Student: The target is a fascin-like domain-containing protein from Terrisporobacter, with this sequence: MSIESREPVIQVGPGPASQPWIIPGPGPVIPPFPTETEPGPVIPPGQDIPRVKIKSLFSNAFIIVGYDEVLYAVGAIPQQGETFRIIPINNYQVKLRIVGGQFVRIDYNGALVADANKNNATIFNIFRTGYMEFSLMAPQGKYVNVKQRDNMLVARSEYAGPRTRFKFRMVD

The starting minibinder is: DEEEDWKDDGDPALKRREYRRLLRLLARIPDPDERRLVFFFFFPFAGFLPAADQRALLAEFGLSFD

Computed backbone of the complex, before any changes:
């Protein structure tokens, strides 16, 4: 029996747009949610998520995809860095994808490998650690870090130490 | 010029430029619900500008605080 044509039933519950995101660790004050004053111009499909370059603050080098499809923080200049999309699932979780390429997953050794499809992509927890800075945590609570020996990205750290800090910049 | 964007995280002019870049990218998203999700997700990374600066930049792209 439908009651939609009568007085609406008031439903109390969180809507996704009404929830502030939670930023673990020292973060800025959460800003108020902006409201559109007017709609923007119509934009062609396929540009839903900003493209970014990512740099390790430990190695001071840009993340590239090696020949073995593994991620390394070894690019000396931004132009050498791979272009990623950081794809929000919600306020705390993301998938990573190579622009024009594959998603990132974590293999059984903990290495970040850019060979996944959408369904096999690892869902990372993301922590905002500063201006355009973040750390990622893999399932089972392991932080992504940069190995000192070869700058490979691996999800092995139980703690958010200096090797777990990354910076990103949006690119056109 | 991409290298200059990475050289100084503490410069307020750089922060305003990065905030404007985010808003420009958001303006290219046709679905307003996706725009809001992407804004909510990425905005805290850009740091906080004084409220007047934020209002001016949002107004440039047809957005406002409420």
């Amino acid at each position: 029996m439908s009651i939609e044509s009568r007085e609406p039933v008031i439903q109390v519950g969180p809507g996704p747009a009404s929830q502030p995101w939670i930023i673990p660790g020292p973060g800025p004050v959460i800003p108020p949610f902006p409201t559109e004053t007017e709609p923007g111009p119509v934009i062609p499909p396929g540009q839903d998520i900003p493209r970014v370059k990512i740099k390790s603050l430990f190695s001071n080098a840009f993340i590239i995809v090696g020949y073995d499809e593994v991620l390394y923080a070894v690019g000396a200049i931004p132009q050498q860095g791979e272009t990623f999309r950081i794809i929000p699932i919600n306020n705390y979780q993301v998938k990573l994808r190579i622009v024009g390429g594959q998603f990132v997953r974590i293999d059984y050794n903990g290495a970040l490998v850019a060979d996944a499809n959408k369904n096999n992509a690892t869902i990372f927890n993301i922590f905002r650690t500063g201006y355009m800075e973040f750390s990622l945590m893999a399932p089972q609570g392991k932080y992504v870090n940069v190995k000192q020996r070869d700058n490979m990205l691996v999800a092995r750290s139980e703690y958010a130490g200096p090797r777990t800090r990354f910076k990103f910049r949006m690119v056109d | 010029d991409e290298e200059e964007d990475w050289k100084d995280d503490g410069d307020p002019a750089l922060k305003r430029r990065e905030y404007r870049r985010l808003l420009r990218l958001l303006a290219r998203i046709p679905d307003p619900d996706e725009r809001r999700l992407v804004f909510f997700f990425f905005f805290p990374f850009a740091g906080f500008l004084p409220a007047a600066d934020q209002r001016a930049l949002l107004a440039e792209f047809g957005l406002s605080f409420d």

Tutor: Every structure and binding outcome here is a computer prediction, with nothing measured.

Student: The first round puts alanine in place of Phe45, in the binder's third helix. That phenylalanine rests against the target's Arg128, Met132, Glu133, Phe134 and Phe168, and shares a backbone hydrogen bond with Met132. What happens?

Tutor: The variant is a poorer predicted binder, so the starting design remains the template, the best so far on which each round builds. No reliable pose emerges, but a methyl group probably leaves most of the ring's space empty.

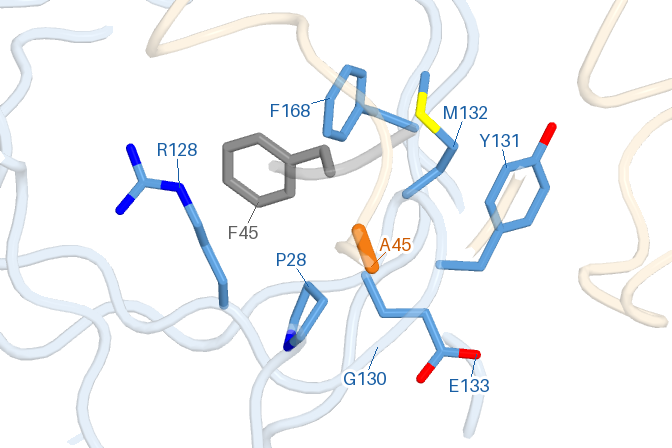
Alanine (new, orange) in place of Phe45 (old, gray), overlaid on the earlier pose, with target residues including Arg128, Met132 and Phe168 in blue. Only one of the repeated predictions is pictured each time, with dashes for its possible hydrogen bonds; the description keeps to bonds found in a majority of the models.

Student: What about aspartate in place of Phe40, which sits in the same helix and touches the target's Phe33?

Tutor: That is a predicted gain, and it becomes the template. The binder repositions, and Asp40 only grazes the target's Asn91 and Arg128. Negative charge may suit the arginine's neighborhood, or losing the ring may allow a better seating.

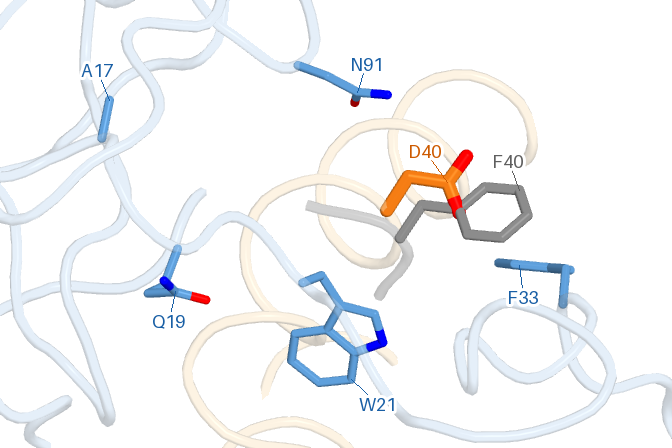
Aspartate in place of Phe40, with the target's Trp21, Phe33 and Asn91.

Student: And lysine in place of Phe45, the ring lying against the target's Arg128, Met132 and Phe168?

Tutor: It is computed to be unfavorable and is dropped. In the altered pose, the lysine merely brushes the target's Ile23, while the binder's Pro44 meets the target's Tyr131. A flexible, positive side chain seems a poor substitute for a ring among nonpolar groups and an arginine.

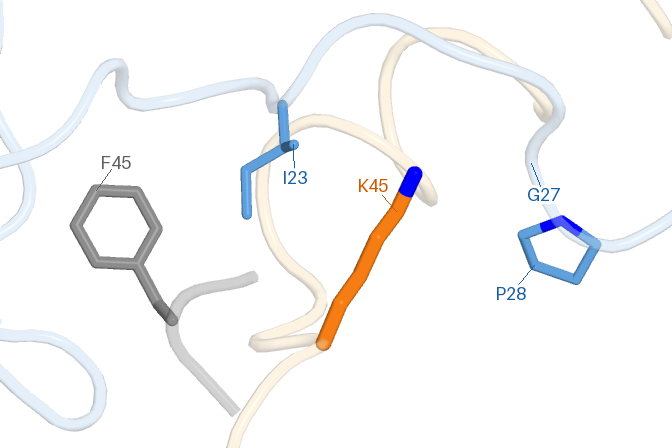
Lysine in place of Phe45, overlaid on the new pose, with the target's Ile23, Gly27 and Pro28.

Student: In the binder's second helix, Glu18 currently leans on the target's Met132. How does glutamine in place of Glu18 fare?

Tutor: It brings a large predicted gain and is carried forward. As the pose adjusts, Gln18 contacts the target's Met132, Arg169 and Met170, and hydrogen bonds to the Met170 backbone. The likely advantage is that an amide can donate a hydrogen bond to a backbone carbonyl, which a charged glutamate cannot.

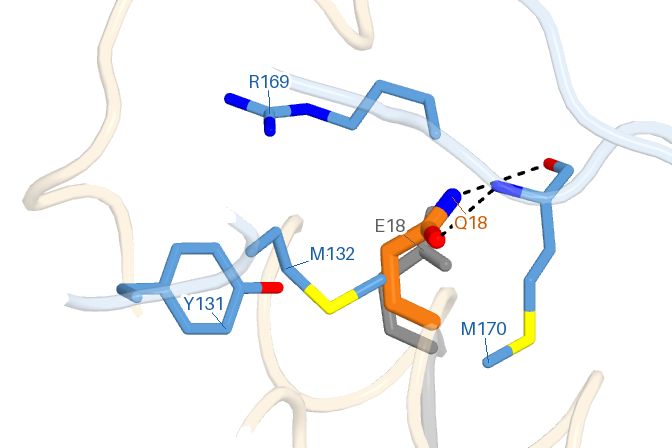
Glutamine in place of Glu18, with the target's Met132, Arg169 and Met170.

Student: Further along that helix, Arg28 touches the target's Gln47. What does histidine in place of Arg28 do?

Tutor: Predicted binding is about the same, and the template keeps arginine. The binder moves and the histidine finds no lasting partner, suggesting that the old contact contributes little.

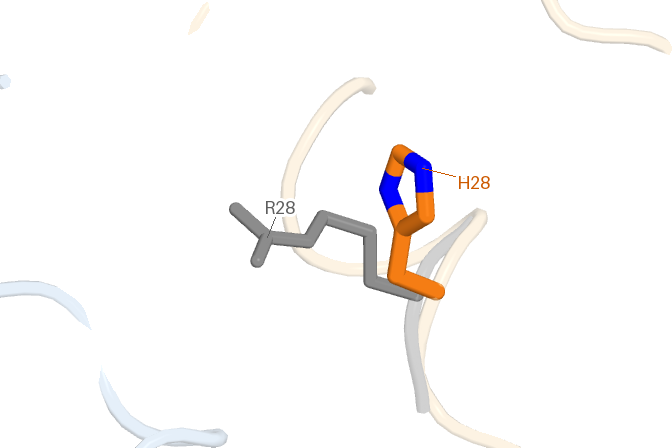
Histidine in place of Arg28, overlaid on the new pose, with no target residue near enough to show.

Student: The binder's Gly47, in the loop after the third helix, has no stable contact with the target. What about glutamate in place of Gly47?

Tutor: That is a predicted loss, so glycine stays. The glutamate hardly reaches the target's Tyr131. In the shifted pose, the binder's Phe42 gains the target's Ile86, but its Leu14 and Phe48 lose the target's Arg169 and Tyr131, respectively. The loop may need a backbone shape that glycine adopts more easily.

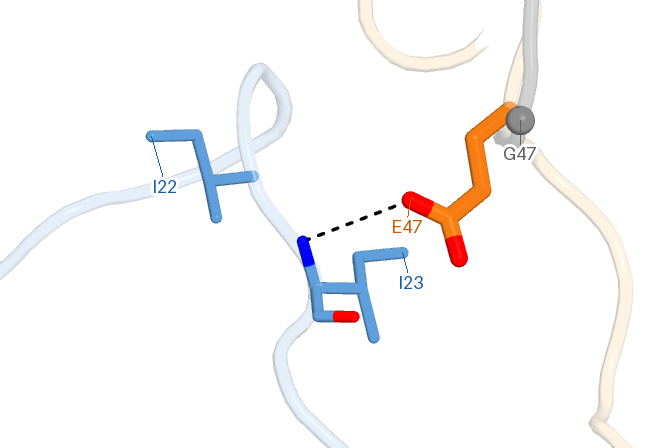
Glutamate in place of Gly47, overlaid on the new pose, with the target's Ile22 and Ile23.

Student: Near the binder's C-terminus, the loop residue Leu63 lies against the target's Glu36. How about phenylalanine in place of Leu63?

Tutor: The substitution is computed to be neutral and is not kept. The ring meets the target's Pro34 instead. With the change in pose, the binder's Arg21 picks up the target's Val171, while its Phe42 leaves the target's Ile49 and Met170. These changes may simply cancel.

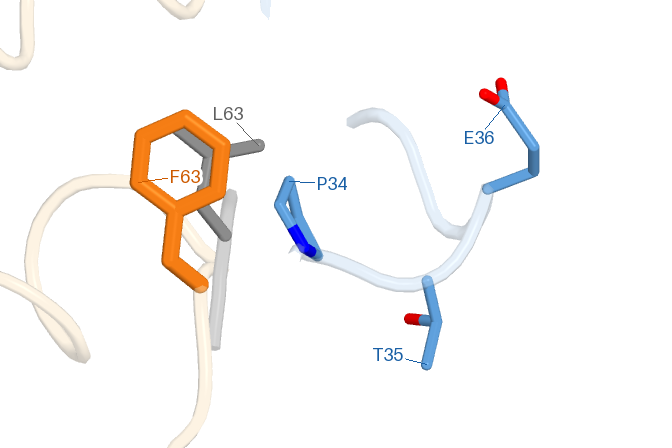
Phenylalanine in place of Leu63, with the target's Pro34, Thr35 and Glu36.

Student: In the third helix, Phe41 nestles among the target's Ile86, Pro88, Asn91, Val94, Ile126 and Arg128, with a backbone hydrogen bond to that arginine. What comes of glutamine in place of Phe41?

Tutor: A far poorer predicted binder, which is set aside. The pose changes, and Gln41 hydrogen bonds to the target's Arg128 through both backbone and side chain, but packs against only Pro88. The binder's Phe42 and Phe45 also lose contacts. An added hydrogen bond apparently cannot repay the loss of a ring in this hydrophobic patch.

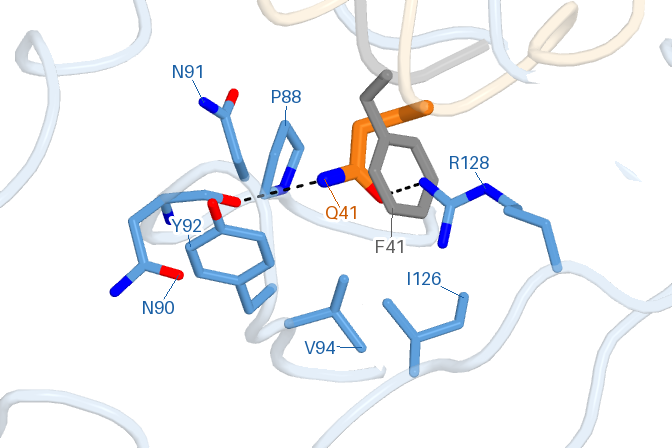
Glutamine in place of Phe41, with the target's Pro88, Val94, Ile126 and Arg128.

Student: Phe45 now touches the target's Ile126 as well as its original partners. What about leucine in place of Phe45?

Tutor: It is computed to be unfavorable, leaving the template as it is. Leucine keeps the target's Arg128 and Phe168 and the backbone bond to Met132, but in the adjusted pose it misses Ile126, Glu133 and Phe134. Being hydrophobic seems insufficient without the ring's breadth.

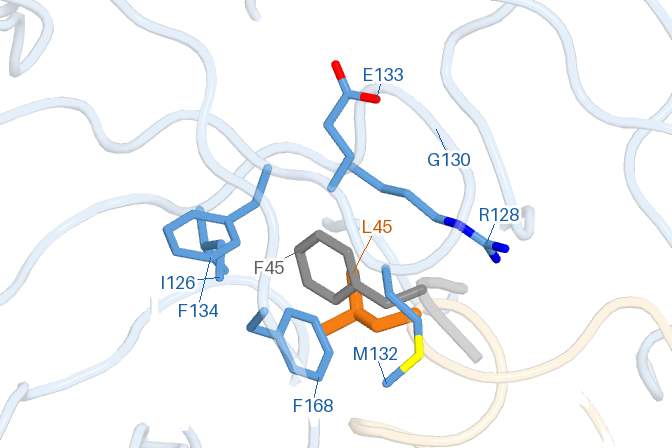
Leucine in place of Phe45, with the target's Ile126, Arg128, Met132 and Phe168.

Student: The binder's Lys15, in the second helix, rests on the target's Tyr131. What happens with leucine in place of Lys15?

Tutor: There is a large predicted loss, and lysine is retained. Leucine still touches that tyrosine, but the binder shifts, its Trp6 gaining the target's Ile54 and its Phe45 losing the target's Ile126. Lysine's charge may favor the aromatic ring, though the contacts do not explain so large an effect.

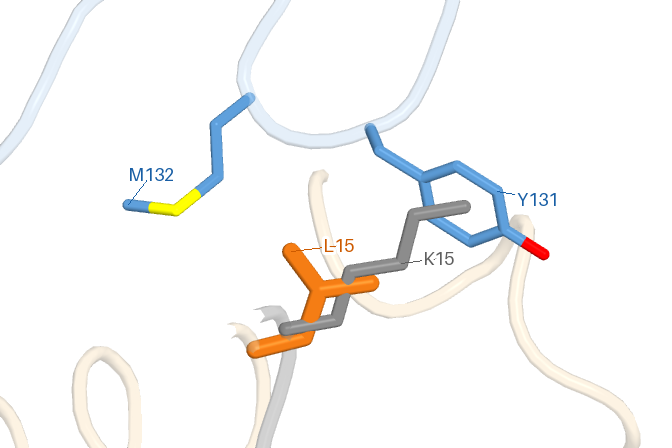
Leucine in place of Lys15, overlaid on the new pose, with the target's Tyr131 and Met132.

Student: This round pairs tyrosine in place of Leu14 with methionine in place of Phe42. The leucine, in the second helix, touches the target's Arg169, and the phenylalanine, in the third, covers the target's Ile49, Pro50, Phe168 and Met170. What is the result?

Tutor: The pair makes a poorer predicted binder, and neither is kept. Tyr14 moves to the target's Tyr131, and Met42 trades the target's Ile49 for Met132. In this pose the binder's Asp9 also loses its salt bridges to the target's Lys167 and Arg169. That could be the cost, but it cannot be assigned to either substitution alone.

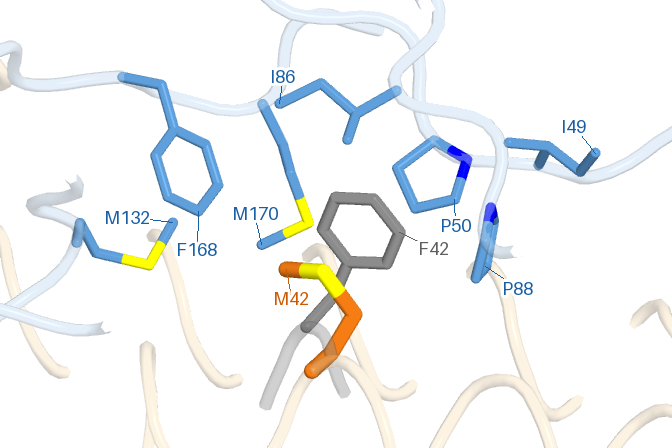
Methionine in place of Phe42, with the target's Ile49, Pro50, Phe168 and Met170.

Student: Another pair is serine in place of Leu25 and aspartate in place of Phe48. The second-helix leucine contacts the target's Ile49 and Pro50, and the loop phenylalanine contacts the target's Tyr131. How do they fare?

Tutor: Together they are computed to be favorable, and both enter the template. Ser25 keeps the target's Pro50, while the new aspartate only skims its Tyr131. The binder resettles, bringing its Arg21, Arg28 and Val38 against the target's Val171, Asp48 and Ile49, respectively, though its Pro44 leaves the target's Arg128. Trimming bulky side chains may permit this fit, but their separate effects are unknown.

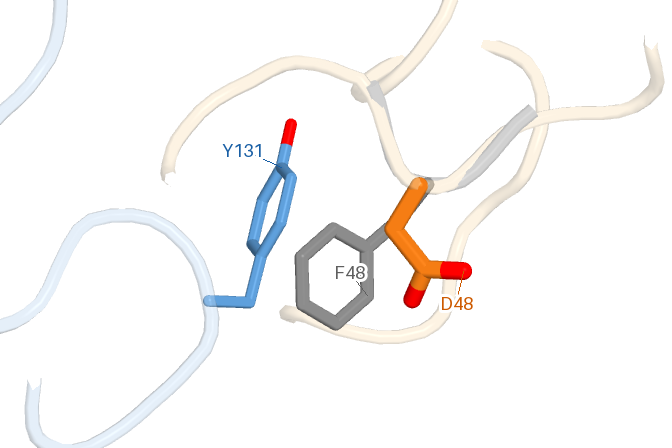
Aspartate in place of Phe48, overlaid on the new pose, with the target's Tyr131.

Student: What about aspartate in place of Phe45, whose ring now meets the target's Ile126, Arg128, Met132, Glu133 and Phe168?

Tutor: The result is a predicted loss, so the ring stays. In a shifted pose, Asp45 forms a salt bridge with the target's Arg128, hydrogen bonds to its Met132 backbone and still touches Met132 and Phe168. Those polar bonds probably cannot offset removing the ring and drawing a charge out of water.

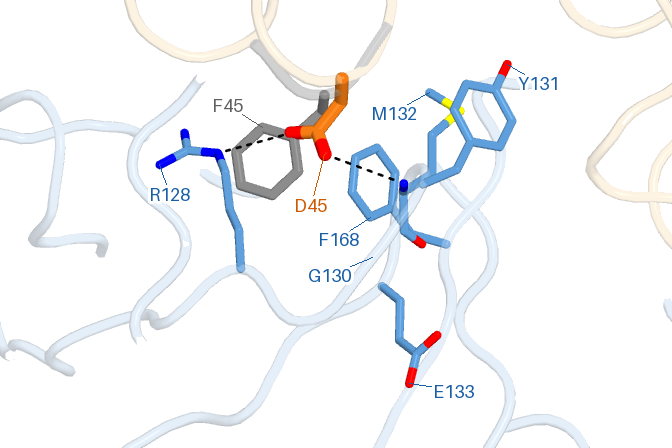
Aspartate in place of Phe45, overlaid on the new pose, with the target's Arg128, Met132 and Phe168.

Student: The binder's Asp31, in the loop between the second and third helices, has no consistent target partner. What does asparagine in place of Asp31 change?

Tutor: Predicted binding is essentially level, and the template stands. Although the pose moves, asparagine finds no regular partner either, so this charge appears to matter little.

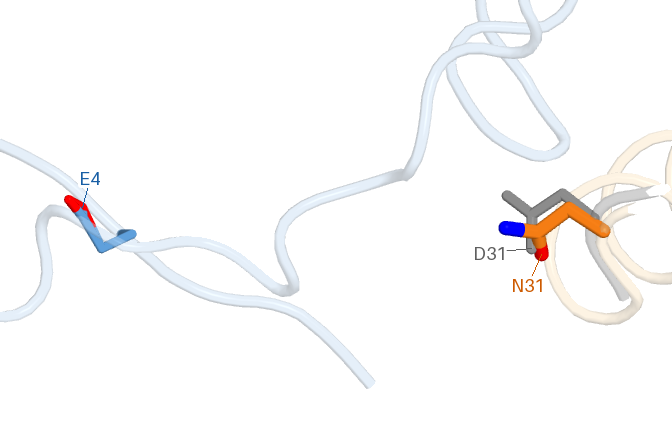
Asparagine in place of Asp31, with the target's Glu4.

Student: And methionine in place of Leu14, which in this template lies against the target's Tyr131 and Arg169?

Tutor: Neither a gain nor a loss is predicted, so leucine remains. Methionine reaches the same partners despite a change in pose, and presumably offers a similar nonpolar surface.

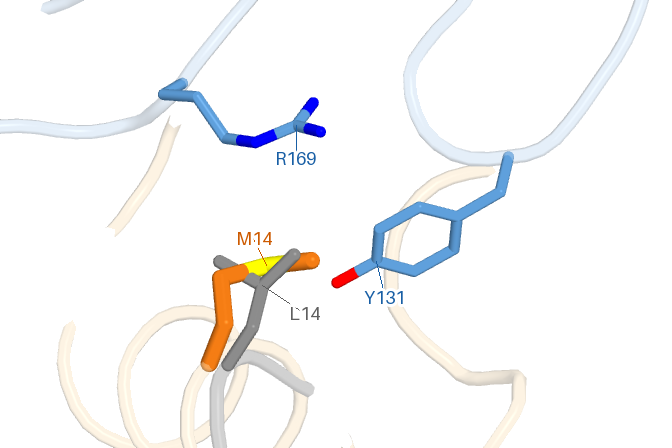
Methionine in place of Leu14, with the target's Tyr131 and Arg169.

Student: Also in the second helix, Leu22 sits against the target's Met170. How does asparagine in place of Leu22 do?

Tutor: It is computed to be strongly unfavorable and is discarded. Asparagine still touches that methionine, but the pose changes. The binder's Glu2 loses a salt bridge to the target's Lys53, and its Glu34 nears the like-charged target Asp48, although its Gln18 gains a hydrogen bond to the target's Tyr131. A polar amide probably makes a poor partner for methionine's greasy side chain.

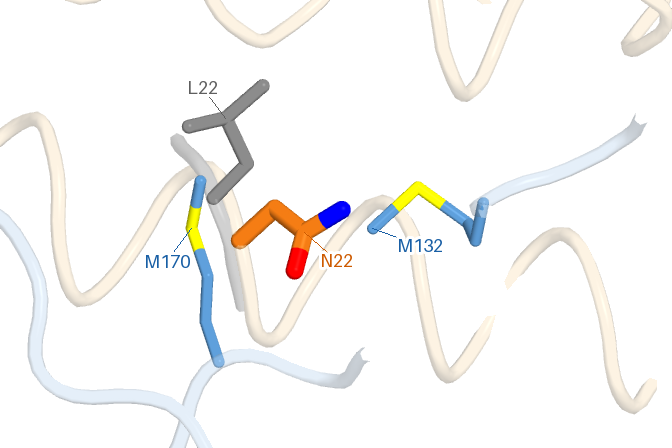
Asparagine in place of Leu22, overlaid on the new pose, with the target's Met132 and Met170.

Student: At the end of the third helix, Ala46 touches the target's Met132. What about tyrosine in place of Ala46?

Tutor: That variant is a poorer predicted binder, so alanine is kept. Tyrosine retains the contact, but the binder moves. Some new contacts form, while its Val38 and Phe42 lose the target's Ile49 and its Leu14 loses the target's Tyr131. The larger ring may nudge the helix out of its seat.

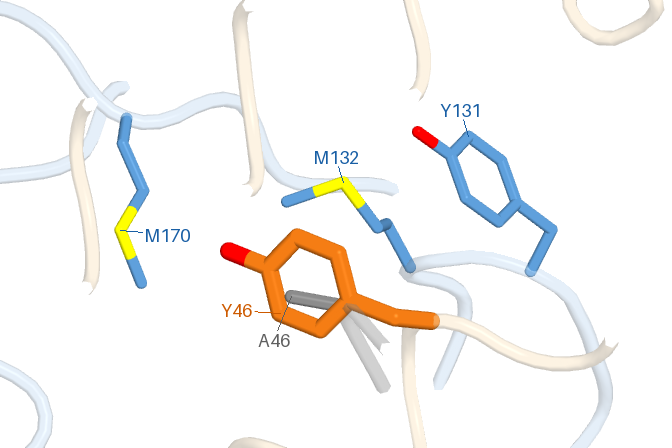
Tyrosine in place of Ala46, with the target's Tyr131, Met132 and Met170.

Student: What happens with valine in place of Leu22, again the residue against the target's Met170?

Tutor: The predicted loss is large, and the template is unchanged. Valine still meets the methionine, and the rearranged binder gains contacts with the target's Phe33 and Arg128. However, its Leu14 leaves the target's Tyr131 and Arg169, and its Arg21 leaves the target's Val171. Valine and asparagine both favor helices less than leucine does, so leucine's shape and helical preference may both count.

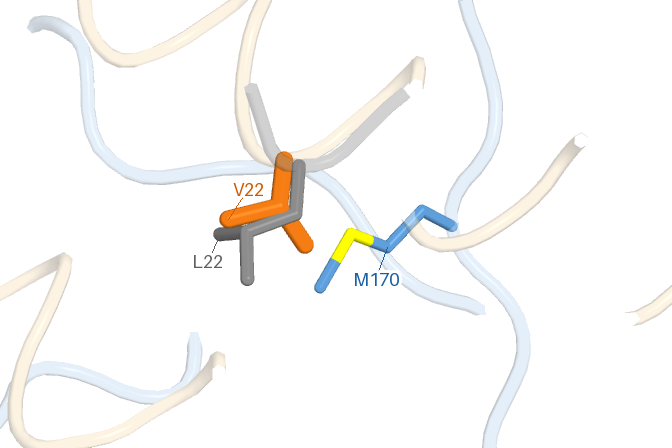
Valine in place of Leu22, overlaid on the new pose, with the target's Met170.

Student: How does leucine in place of Phe45 fare on the current template, where the ring spans the target's Ile126, Arg128, Met132, Glu133 and Phe168?

Tutor: It is again a predicted loss and is not adopted. The pose shifts, and leucine holds only the target's Arg128 and Phe168, plus the backbone bond to Met132. As before, it seems too small to cover the site.

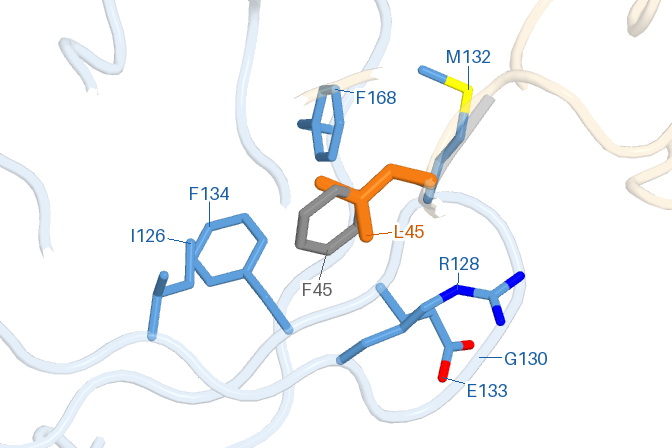
Leucine in place of Phe45, with the target's Arg128, Met132, Glu133 and Phe168.

Student: Which design is best overall?

Tutor: The one with glutamine in place of Glu18, serine in place of Leu25, and aspartate in place of both Phe40 and Phe48. It is a far better predicted binder than the start, with a confidently modelled interface.

Its sequence is: DEEEDWKDDGDPALKRRQYRRLLRSLARIPDPDERRLVFDFFFPFAGDLPAADQRALLAEFGLSFD

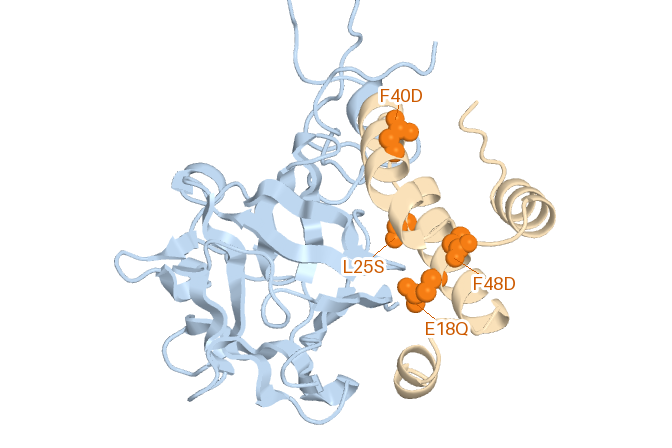
The final complex, with the target pale blue, the binder pale orange and side chains that differ from the start as orange spheres.

Student: So what does this target want from a binder?

Tutor: The predictions favor an aromatic core on the binder's third helix. Phe41 covers the target's patch around Ile86, Pro88 and Val94, and Phe45 lies among the target's Arg128, Met132 and Phe168. Phe42 adjoins them, though it is only changed as part of a pair. On the second helix, they favor a hydrogen bond donor, Gln18, at the backbone of the target's Met170, Leu22 against that same methionine, and Lys15 beside the target's Tyr131.

In the modelled complex, the binder's Trp6 also sits among the target's Lys53, Phe62, Pro78 and Arg169. Salt bridges link the binder's Glu2 and Asp9 to basic target residues, and its Arg21, Arg24 and Arg28 to acidic ones, but no round isolates the value of these interactions.

Around the core, the predictions favor aspartate at binder position 40, serine at 25 together with aspartate at 48, and small residues at 46 and 47. They disfavor trading the rings at 41 and 45 for smaller or polar side chains, even when a new hydrogen bond or salt bridge forms, and they disfavor replacing Leu22 with a polar or shorter, branched residue.